# Mutating a minibinder against a bacterial deazaflavin-dependent oxidoreductase

The target, a nitroreductase family deazaflavin-dependent oxidoreductase: MQERTVPQEPPYLYLTTTGRRSGRPHQIEIWFTTHEGRCFVISERAESADWVRNLRREPRVTISVGSRDAAPIAARARVLAAGRERALWDAVRARSVEKYGWGDGLVVEIEPSAER

The starting 93-residue minibinder: SRREVEEAKRLVREFVRALRLGKVAKRLQAALRRLSAEDLLEVARFTRRNVSHGQKRAAISSMMLKVAARRLEEGEVEEARRIVAAADVILEQ

Backbone model:
Amino acid sequence: MQERTVPQEPPYLYLTTTGRRSGRPHQIEIWFTTHEGRCFVISERAESADWVRNLRREPRVTISVGSRDAAPIAARARVLAAGRERALWDAVRARSVEKYGWGDGLVVEIEPSAER
Amino acid sequence: SRREVEEAKRLVREFVRALRLGKVAKRLQAALRRLSAEDLLEVARFTRRNVSHGQKRAAISSMMLKVAARRLEEGEVEEARRIVAAADVILEQ
Repeated sequence: MQERTVPQEPPYLYLTTTGRRSGRPHQIEIWFTTHEGRCFVISERAESADWVRNLRREPRVTISVGSRDAAPIAARARVLAAGRERALWDAVRARSVEKYGWGDGLVVEIEPSAER
Repeated sequence: SRREVEEAKRLVREFVRALRLGKVAKRLQAALRRLSAEDLLEVARFTRRNVSHGQKRAAISSMMLKVAARRLEEGEVEEARRIVAAADVILEQ
């Protein structure tokens, strides 16, 4: 893969979830991939990650692609079901291995919302 | 060897900062595969001290687990167990 000859997807997504205890926004820097117009992130701590717990309670999230200053995009997040969505789960993990050398974790889909 | 340990540490730093992580990950995996469990533990402690990003820690730990799996396939059960322990050190808070 010749990344230097073709503009490539940036390495980070900035994901803002609503703190399940505080109600306040919490932004994290996280590796991500894209597939068919949707973003995917993988949790190395699976269900125990705070951002996963946050988005399970409040699935409306905000993403900024590539930098914290990028225009925020409203989105909805959901945890993929590995059993029911095996093909997508496998494809996303494979893309993450290609991009970062790692893809072992819980897959979360982030789909940008139509206007609001 | 000391040289191989220092090369692995250099690749950990490069992996942490690289924009083209896939290529660096393959080089790091190859470097780690050459190391003993004792040397991997040293690299694991280095990683824990120098890498705070959870996904990056998980990635490097996973690379060490692949080395352990290879040692197990080669019949080196105790060496494999020690490598698993080293991989876990990376994930300690």

The site centres on the target's aromatic Trp31, Tyr100 and Trp102. The binder's fourth helix lays Gln55, Lys56, Ala58 and Ala59 across the tryptophans, while its Phe15, Leu19 and Leu21 together cover target Pro11, Trp31 and Tyr100.

All structures and binding effects here are model predictions, and experiments might disagree. Each mutant is made from the best binder so far, called the reference, and compared with it.

## Lys23→Val, Ala25→Leu, His53→Lys, Gly54→Asp

Binder Lys23 has no lasting contact, and Ala25, His53 and Gly54 only graze the target. With these mutations, predicted binding is essentially unaffected, so the reference stays.

The binder shifts and Leu25 settles against target Tyr100 and Gly101, but hydrogen bonds from Gly22 and Lys56 disappear. Gains and losses may cancel.

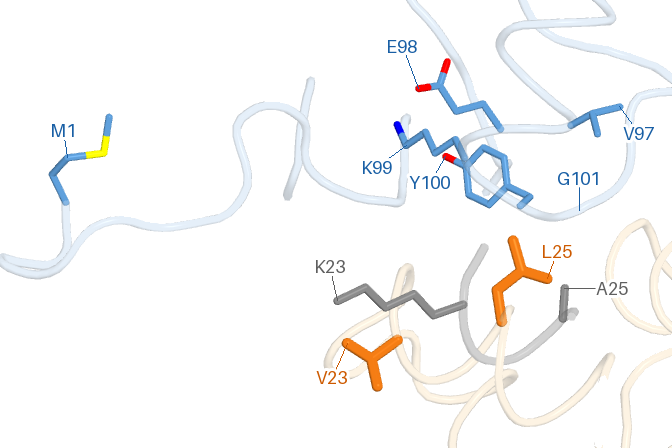
Ala25→Leu and Lys23→Val near target Tyr100 and Gly101, with old side chains gray, new ones orange and target residues blue. Throughout, dashed lines are the polar contacts of just the one model drawn; the text goes by what most predictions agree on, which may be fewer bonds.

## Gly54→Ile, Gln55→Ser, Lys56→Ala

Gln55 nestles among target Ile30, Trp31 and Trp102, hydrogen-bonding to the backbone of Trp31 and Ile42. Lys56 bonds to target Tyr12, and Gly54 skims target Glu44. Relative to the reference, this mutant sharply lowers predicted affinity.

No reliable binding arrangement emerges. Serine and alanine are probably too short to reach the same partners.

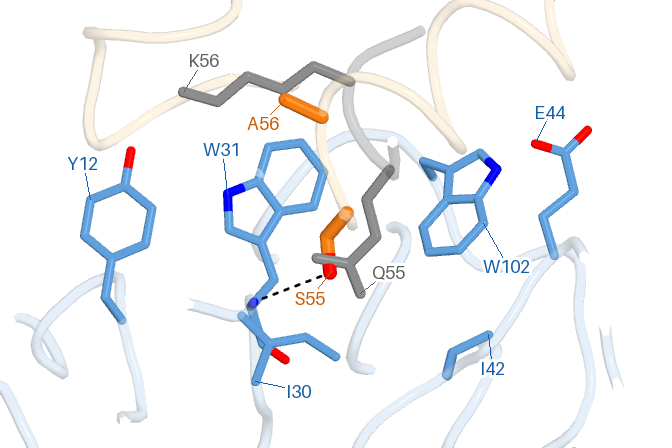
Gln55→Ser and Lys56→Ala beside target Tyr12, Trp31 and Ile42.

## Leu21→Met, Gln55→Ser

Loop residue Leu21 rests on target Trp31 and Tyr100, while Gln55 holds the target backbone. The binder carrying these mutations is predicted to bind far less well than the reference.

Its placement is uncertain. Losing the glutamine amide, which both donates and accepts hydrogen bonds, is the likelier cause.

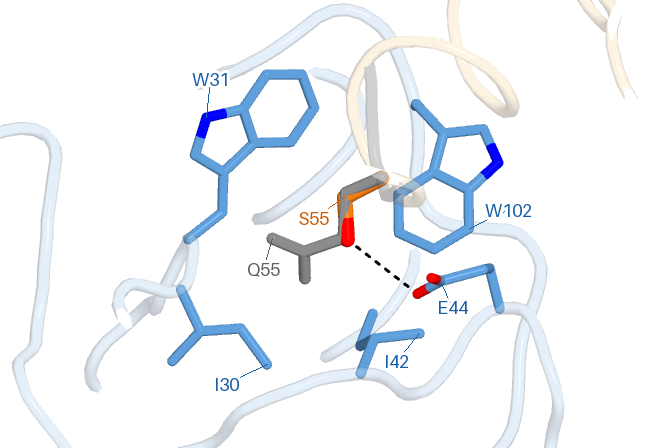
Gln55→Ser among target Ile30, Trp31 and Ile42.

## Leu21→Ile, Gln55→Arg, Ala59→Arg

Leu21 and Gln55 touch target Trp31, and Ala59 lies against both target tryptophans. With these mutations, the modelled interaction is strongly disfavoured.

The complex is poorly defined, perhaps because long, charged arginines cannot fit against the rings.

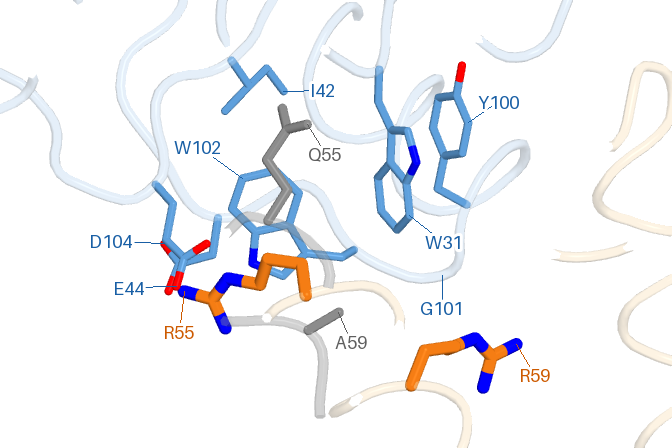
Gln55→Arg and Ala59→Arg beside target Trp31 and Trp102.

## Leu21→Met, Gln55→Val

Leu21 covers target Trp31 and Tyr100, and Gln55 reaches the target backbone at Trp31 and Ile42. Against the reference, computed affinity falls steeply.

No dependable pose results. Valine cannot make side-chain hydrogen bonds, suggesting that hydrophobic contact alone is insufficient here.

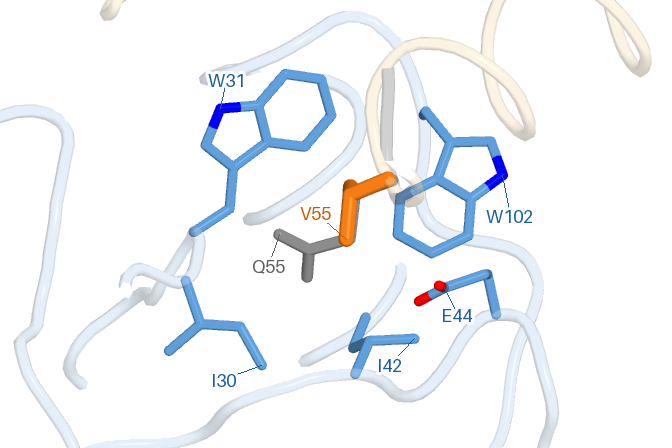
Gln55→Val, overlaid on the reference pose, near target Trp31 and Ile42.

## Arg20→Lys, Ala25→Gly, His53→Asn, Ser62→Gln

The original residues all touch the target lightly, Ala25 at target Tyr100 and Gly101. This mutant underperforms the reference in predicted binding.

Asn53 bonds to the backbone of target Glu29, but Gly22 loses its bond to target Lys99. A flexible glycine at 25 may loosen the second helix.

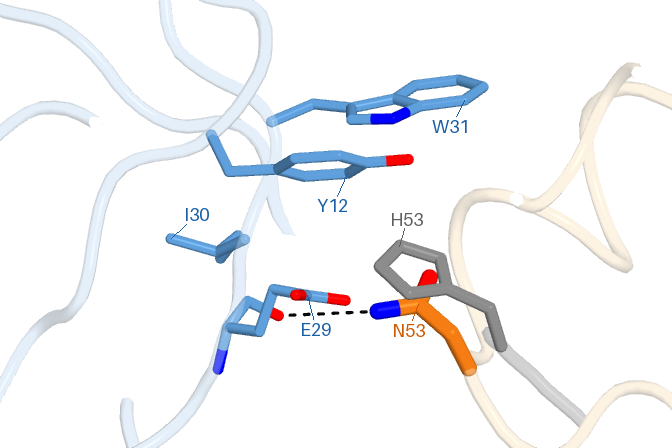
His53→Asn near target Tyr12 and Glu29.

## Lys23→Leu, Ala25→Glu, Ala58→Ser, Ala59→Arg

Ala58 sits against target Glu44 and Trp102, and Ala59 against both tryptophans, while Lys23 and Ala25 are peripheral. In this mutant, binding is expected to be heavily disfavoured.

The binder finds no convincing position. Crowding by Arg59 is again plausible, though not tested alone.

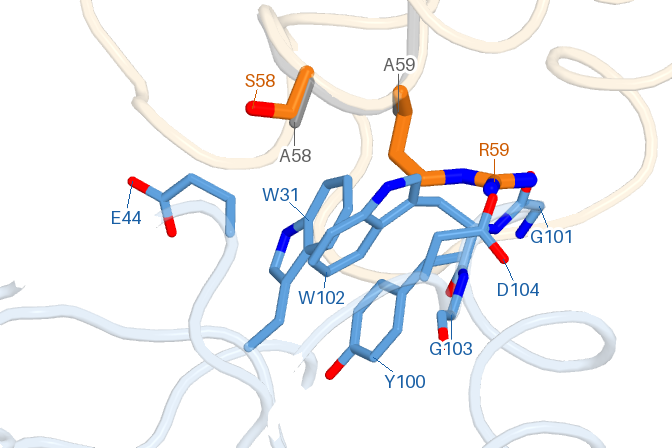
Ala59→Arg and Ala58→Ser, overlaid on the reference pose, near target Trp31, Glu44 and Trp102.

## Arg20→Pro, Gly54→Pro, Met63→Phe

Arg20 brushes target Glu3 and Arg4, Gly54 brushes target Glu44, and Met63 has no regular partner. Compared with the reference, these mutations raise predicted affinity, and all are carried forward.

Phe63 now lies on target Gly101, where the absence of a side chain can let a flat ring approach. The prolines make little contact but may stiffen the loop and the start of the fourth helix. Their separate contributions are unknown.

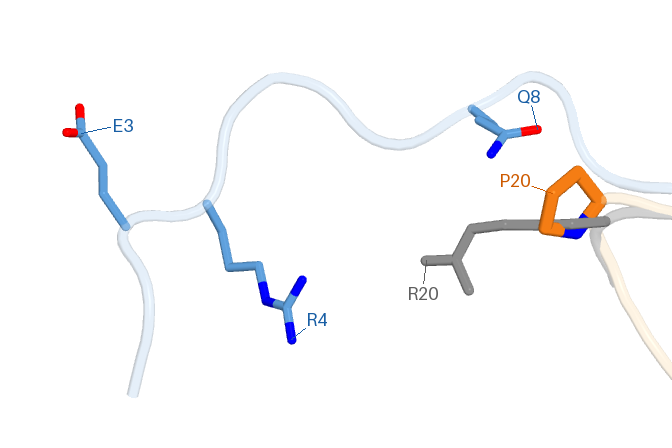
Arg20→Pro near target Glu3, Arg4 and Gln8.

## Phe15→His, Pro54→Ala, Ala59→Glu

Phe15, in the first helix, shares target Trp31 with Ala59, and Pro54 grazes target Glu44. This mutant falls far short of the new reference in modelled binding.

Its pose is unresolved. Burying a glutamate against the tryptophans is probably costly.

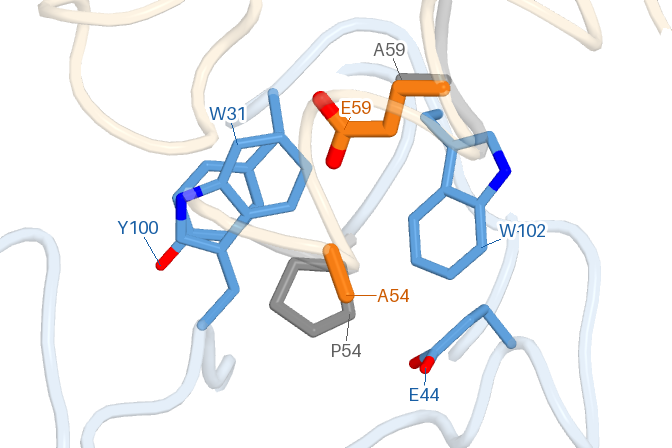
Ala59→Glu and Pro54→Ala, overlaid on the reference pose, near target Trp31, Glu44 and Trp102.

## Leu19→Ile, Gln55→Arg, Asp88→Glu

Leu19 contacts target Pro11 and Gln55 bonds to the target backbone, while Asp88, in the fifth helix, has no partner. Here the predicted interaction is strongly disfavoured.

No clear complex emerges. The other mutations are conservative, so suspicion falls on Arg55.

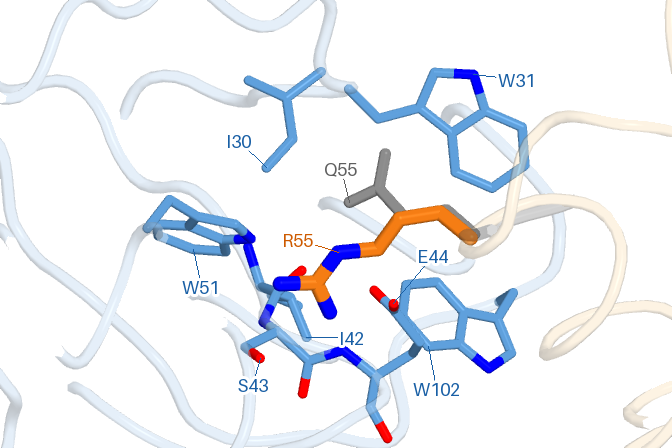
Gln55→Arg, overlaid on the reference pose, among target Trp31, Ile42 and Trp102.

## Gly22→Asp, Ala58→Val

Gly22, in the second helix, bonds backbone to backbone with target Lys99, and Ala58 meets target Glu44 and Trp102. With the reference as baseline, the pair greatly lowers computed affinity.

Asp22 trades that bond for contact with target Glu98. Val58 keeps its partners, but Gln55 comes away from target Trp102. Extra bulk at either position may prevent a close approach.

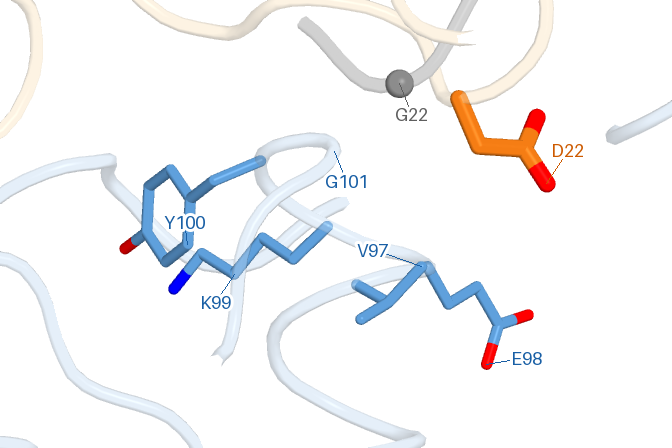
Gly22→Asp beside target Glu98 and Lys99.

## Gly22→Asp, His53→Tyr, Pro54→Asn, Lys56→Ile

In this reference, Gly22, His53 and Lys56 hydrogen-bond to target Lys99, Glu29 and Tyr12, respectively, and Pro54 skims target Glu44. The mutant trails far behind in predicted binding.

Its contacts cannot be assigned. Asp22, shared with the previous mutant, is a possible cause.

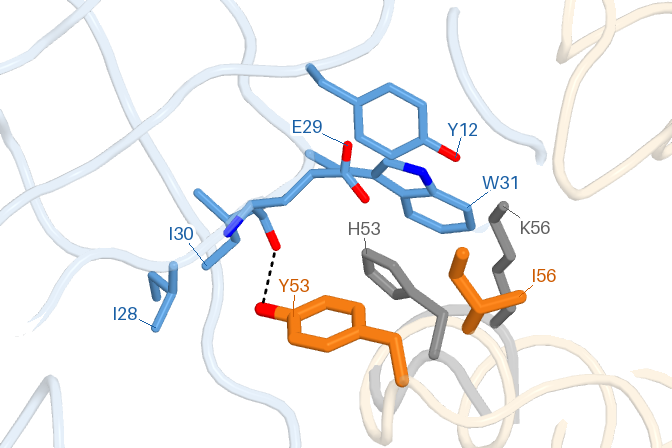
His53→Tyr and Lys56→Ile near target Tyr12, Glu29 and Trp31.

## Ala58→Lys, Ala59→Arg, Phe63→Ile

Both alanines press on target Trp102, and Phe63 covers target Gly101. With these mutations, binding is modelled as much less favourable.

No trustworthy pose appears. Long side chains may prop the helix away from the target.

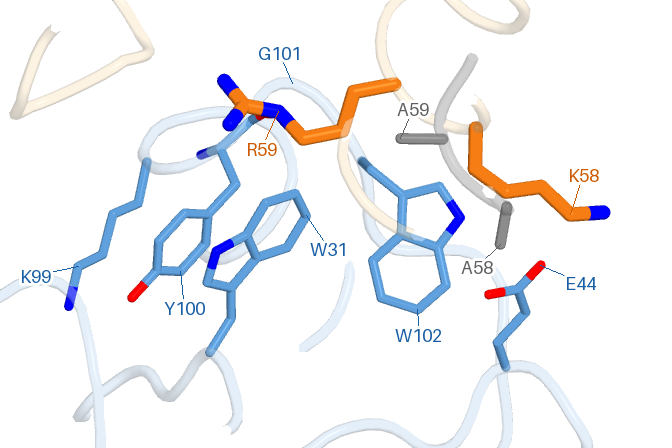
Ala59→Arg and Ala58→Lys beside target Trp31, Glu44 and Trp102.

## Leu19→Lys, Lys66→Arg

Leu19 rests on target Pro11, while Lys66, further along the fourth helix, has no lasting contact. Predicted affinity stays near baseline, and the reference is kept.

Arg66 forms a salt bridge with target Asp104 and bonds to the backbone of target Gly101, but Lys19 leaves the proline. These effects may offset each other.

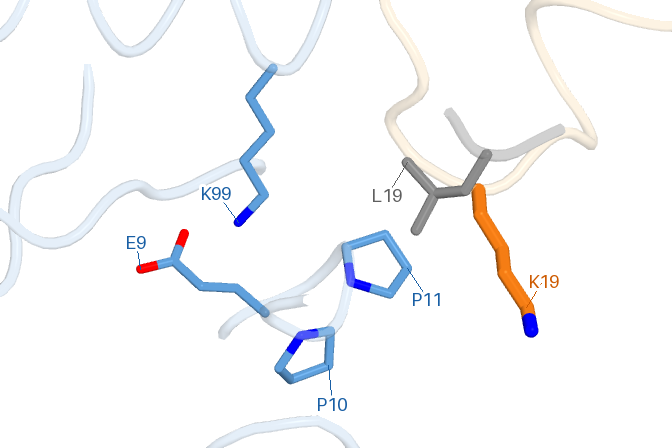
Leu19→Lys near target Pro10 and Pro11.

## Pro54→Lys, Gln55→Asp, Ala59→Phe, Phe63→His

Gln55 and Ala59 contact the target tryptophans, Phe63 meets target Gly101, and Pro54 grazes target Glu44. This binder is expected to bind far more weakly than the reference.

It has no well-defined placement. Aspartate lacks glutamine's reach and hydrogen-bond donor, and phenylalanine may be too large for position 59.

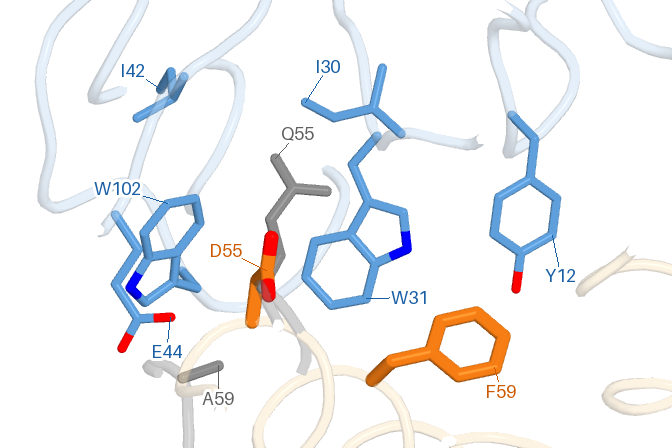
Gln55→Asp and Ala59→Phe near target Trp31, Ile42 and Trp102.

## Glu4→Leu, Lys9→Ile, Leu19→Lys, Ser61→Arg

Of these binder residues, only Leu19 consistently touches the target, at Pro11. In this mutant the predicted interaction is favoured, and it becomes the reference.

Lys19 keeps the proline contact this time, and binder Ser62 gains a hydrogen bond to target Asp104. Leu4, Ile9 and Arg61 have no regular partners, so the contacts do not reveal which mutation helps.

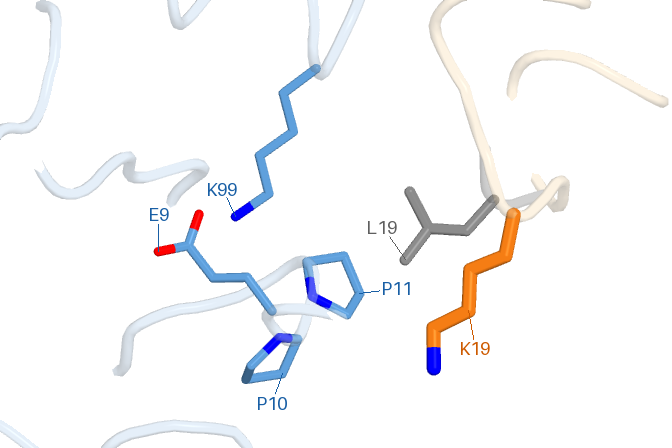
Leu19→Lys beside target Glu9 and Pro11.

## Lys56→Glu, Lys66→Arg, Ala69→Asp

Lys56 bonds to target Tyr12 and lies along target Trp31, while Lys66 and Ala69 make no stable contact. Computed affinity remains about level with the reference, which stays.

Glu56 preserves those interactions, suggesting that positive charge is unnecessary there. Arg66 again bridges to target Asp104 without net benefit, perhaps because water competes for surface charges.

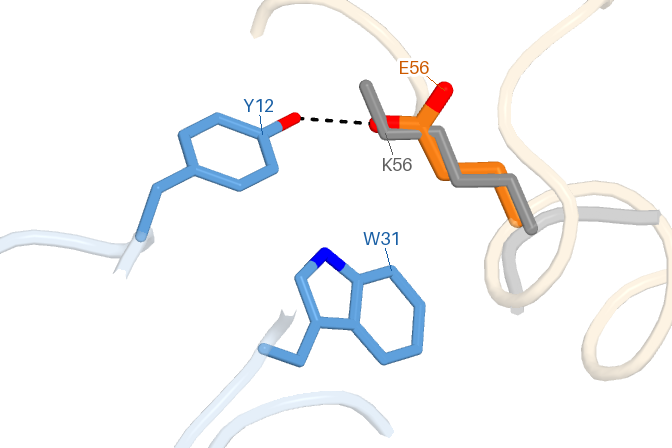
Lys56→Glu beside target Tyr12 and Trp31.

## Phe15→Arg, Leu21→Asp, Lys66→Arg

Phe15 and Leu21 cover target Trp31, Leu21 also meets target Tyr100, and Lys66 is unpaired. This mutant underperforms the reference in modelled binding.

Arg15 bonds to the backbone of target Tyr100, and Arg66 pairs with target Asp104. However, Asp21 loses contact and Gly22 releases target Lys99. A carboxylate probably suits this aromatic patch poorly.

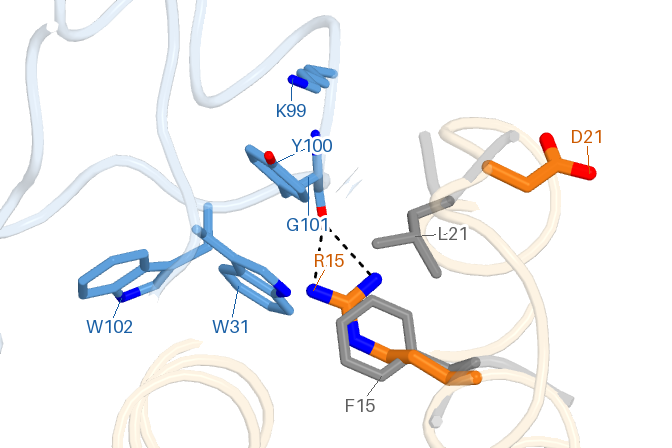
Phe15→Arg and Leu21→Asp near target Trp31, Lys99 and Tyr100.

## Phe15→Arg, Lys56→Glu

Both original residues lean on target Trp31, and Lys56 also bonds to target Tyr12. With this pair, predicted binding is favoured, and both mutations are kept.

Arg15 bonds to the backbone of target Tyr100, while Glu56 stays on target Trp31 without the tyrosine bond. Pro20 takes over from Leu21 on target Trp31 and Tyr100 and also meets target Pro11. Unlike in the previous mutant, Gly22 keeps its bond, which may let the new contacts pay off.

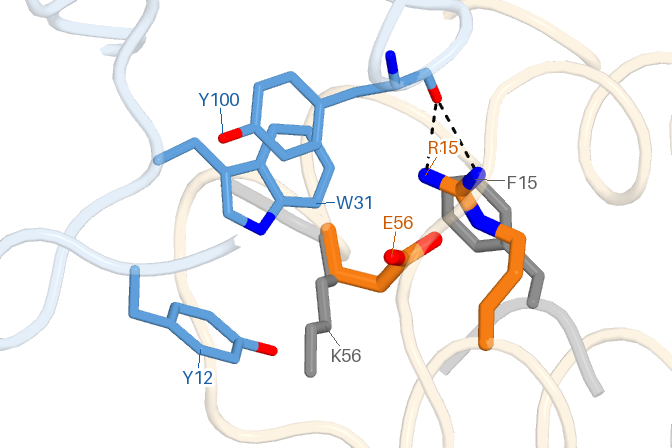
Lys56→Glu and Phe15→Arg near target Tyr12, Trp31 and Tyr100.

## The final design and what the target wants

This last mutant is the best overall, predicted to bind far better than the start: SRRLVEEAIRLVRERVRAKPLGKVAKRLQAALRRLSAEDLLEVARFTRRNVSHPQERAAIRSFMLKVAARRLEEGEVEEARRIVAAADVILEQ

Its confidently modelled complex carries the binder mutations Glu4→Leu, Lys9→Ile, Phe15→Arg, Leu19→Lys, Arg20→Pro, Gly54→Pro, Lys56→Glu, Ser61→Arg and Met63→Phe.

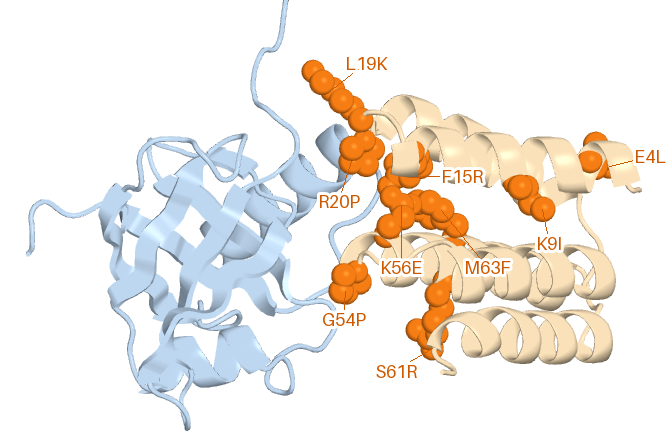
The final complex, with the target pale blue, the binder pale orange and side chains that differ from the start as orange spheres.

The predictions favour a binder whose Gln55 hydrogen-bonds to the target backbone, with small alanines at 58 and 59 against the tryptophans and Gly22 beside target Lys99. Around this core, they favour Pro20 on the aromatic patch, Arg15 reaching the backbone of target Tyr100, and Phe63 over target Gly101, although each arrives with other mutations. His53 and Ser62 add polar contacts with target Glu29 and Asp104, and position 56 accepts lysine or glutamate.

They argue against replacing Gln55, adding bulk or charge at 22, 58 or 59, and placing aspartate at 21. A salt bridge from position 66 brings no evident predicted gain in the combinations tried.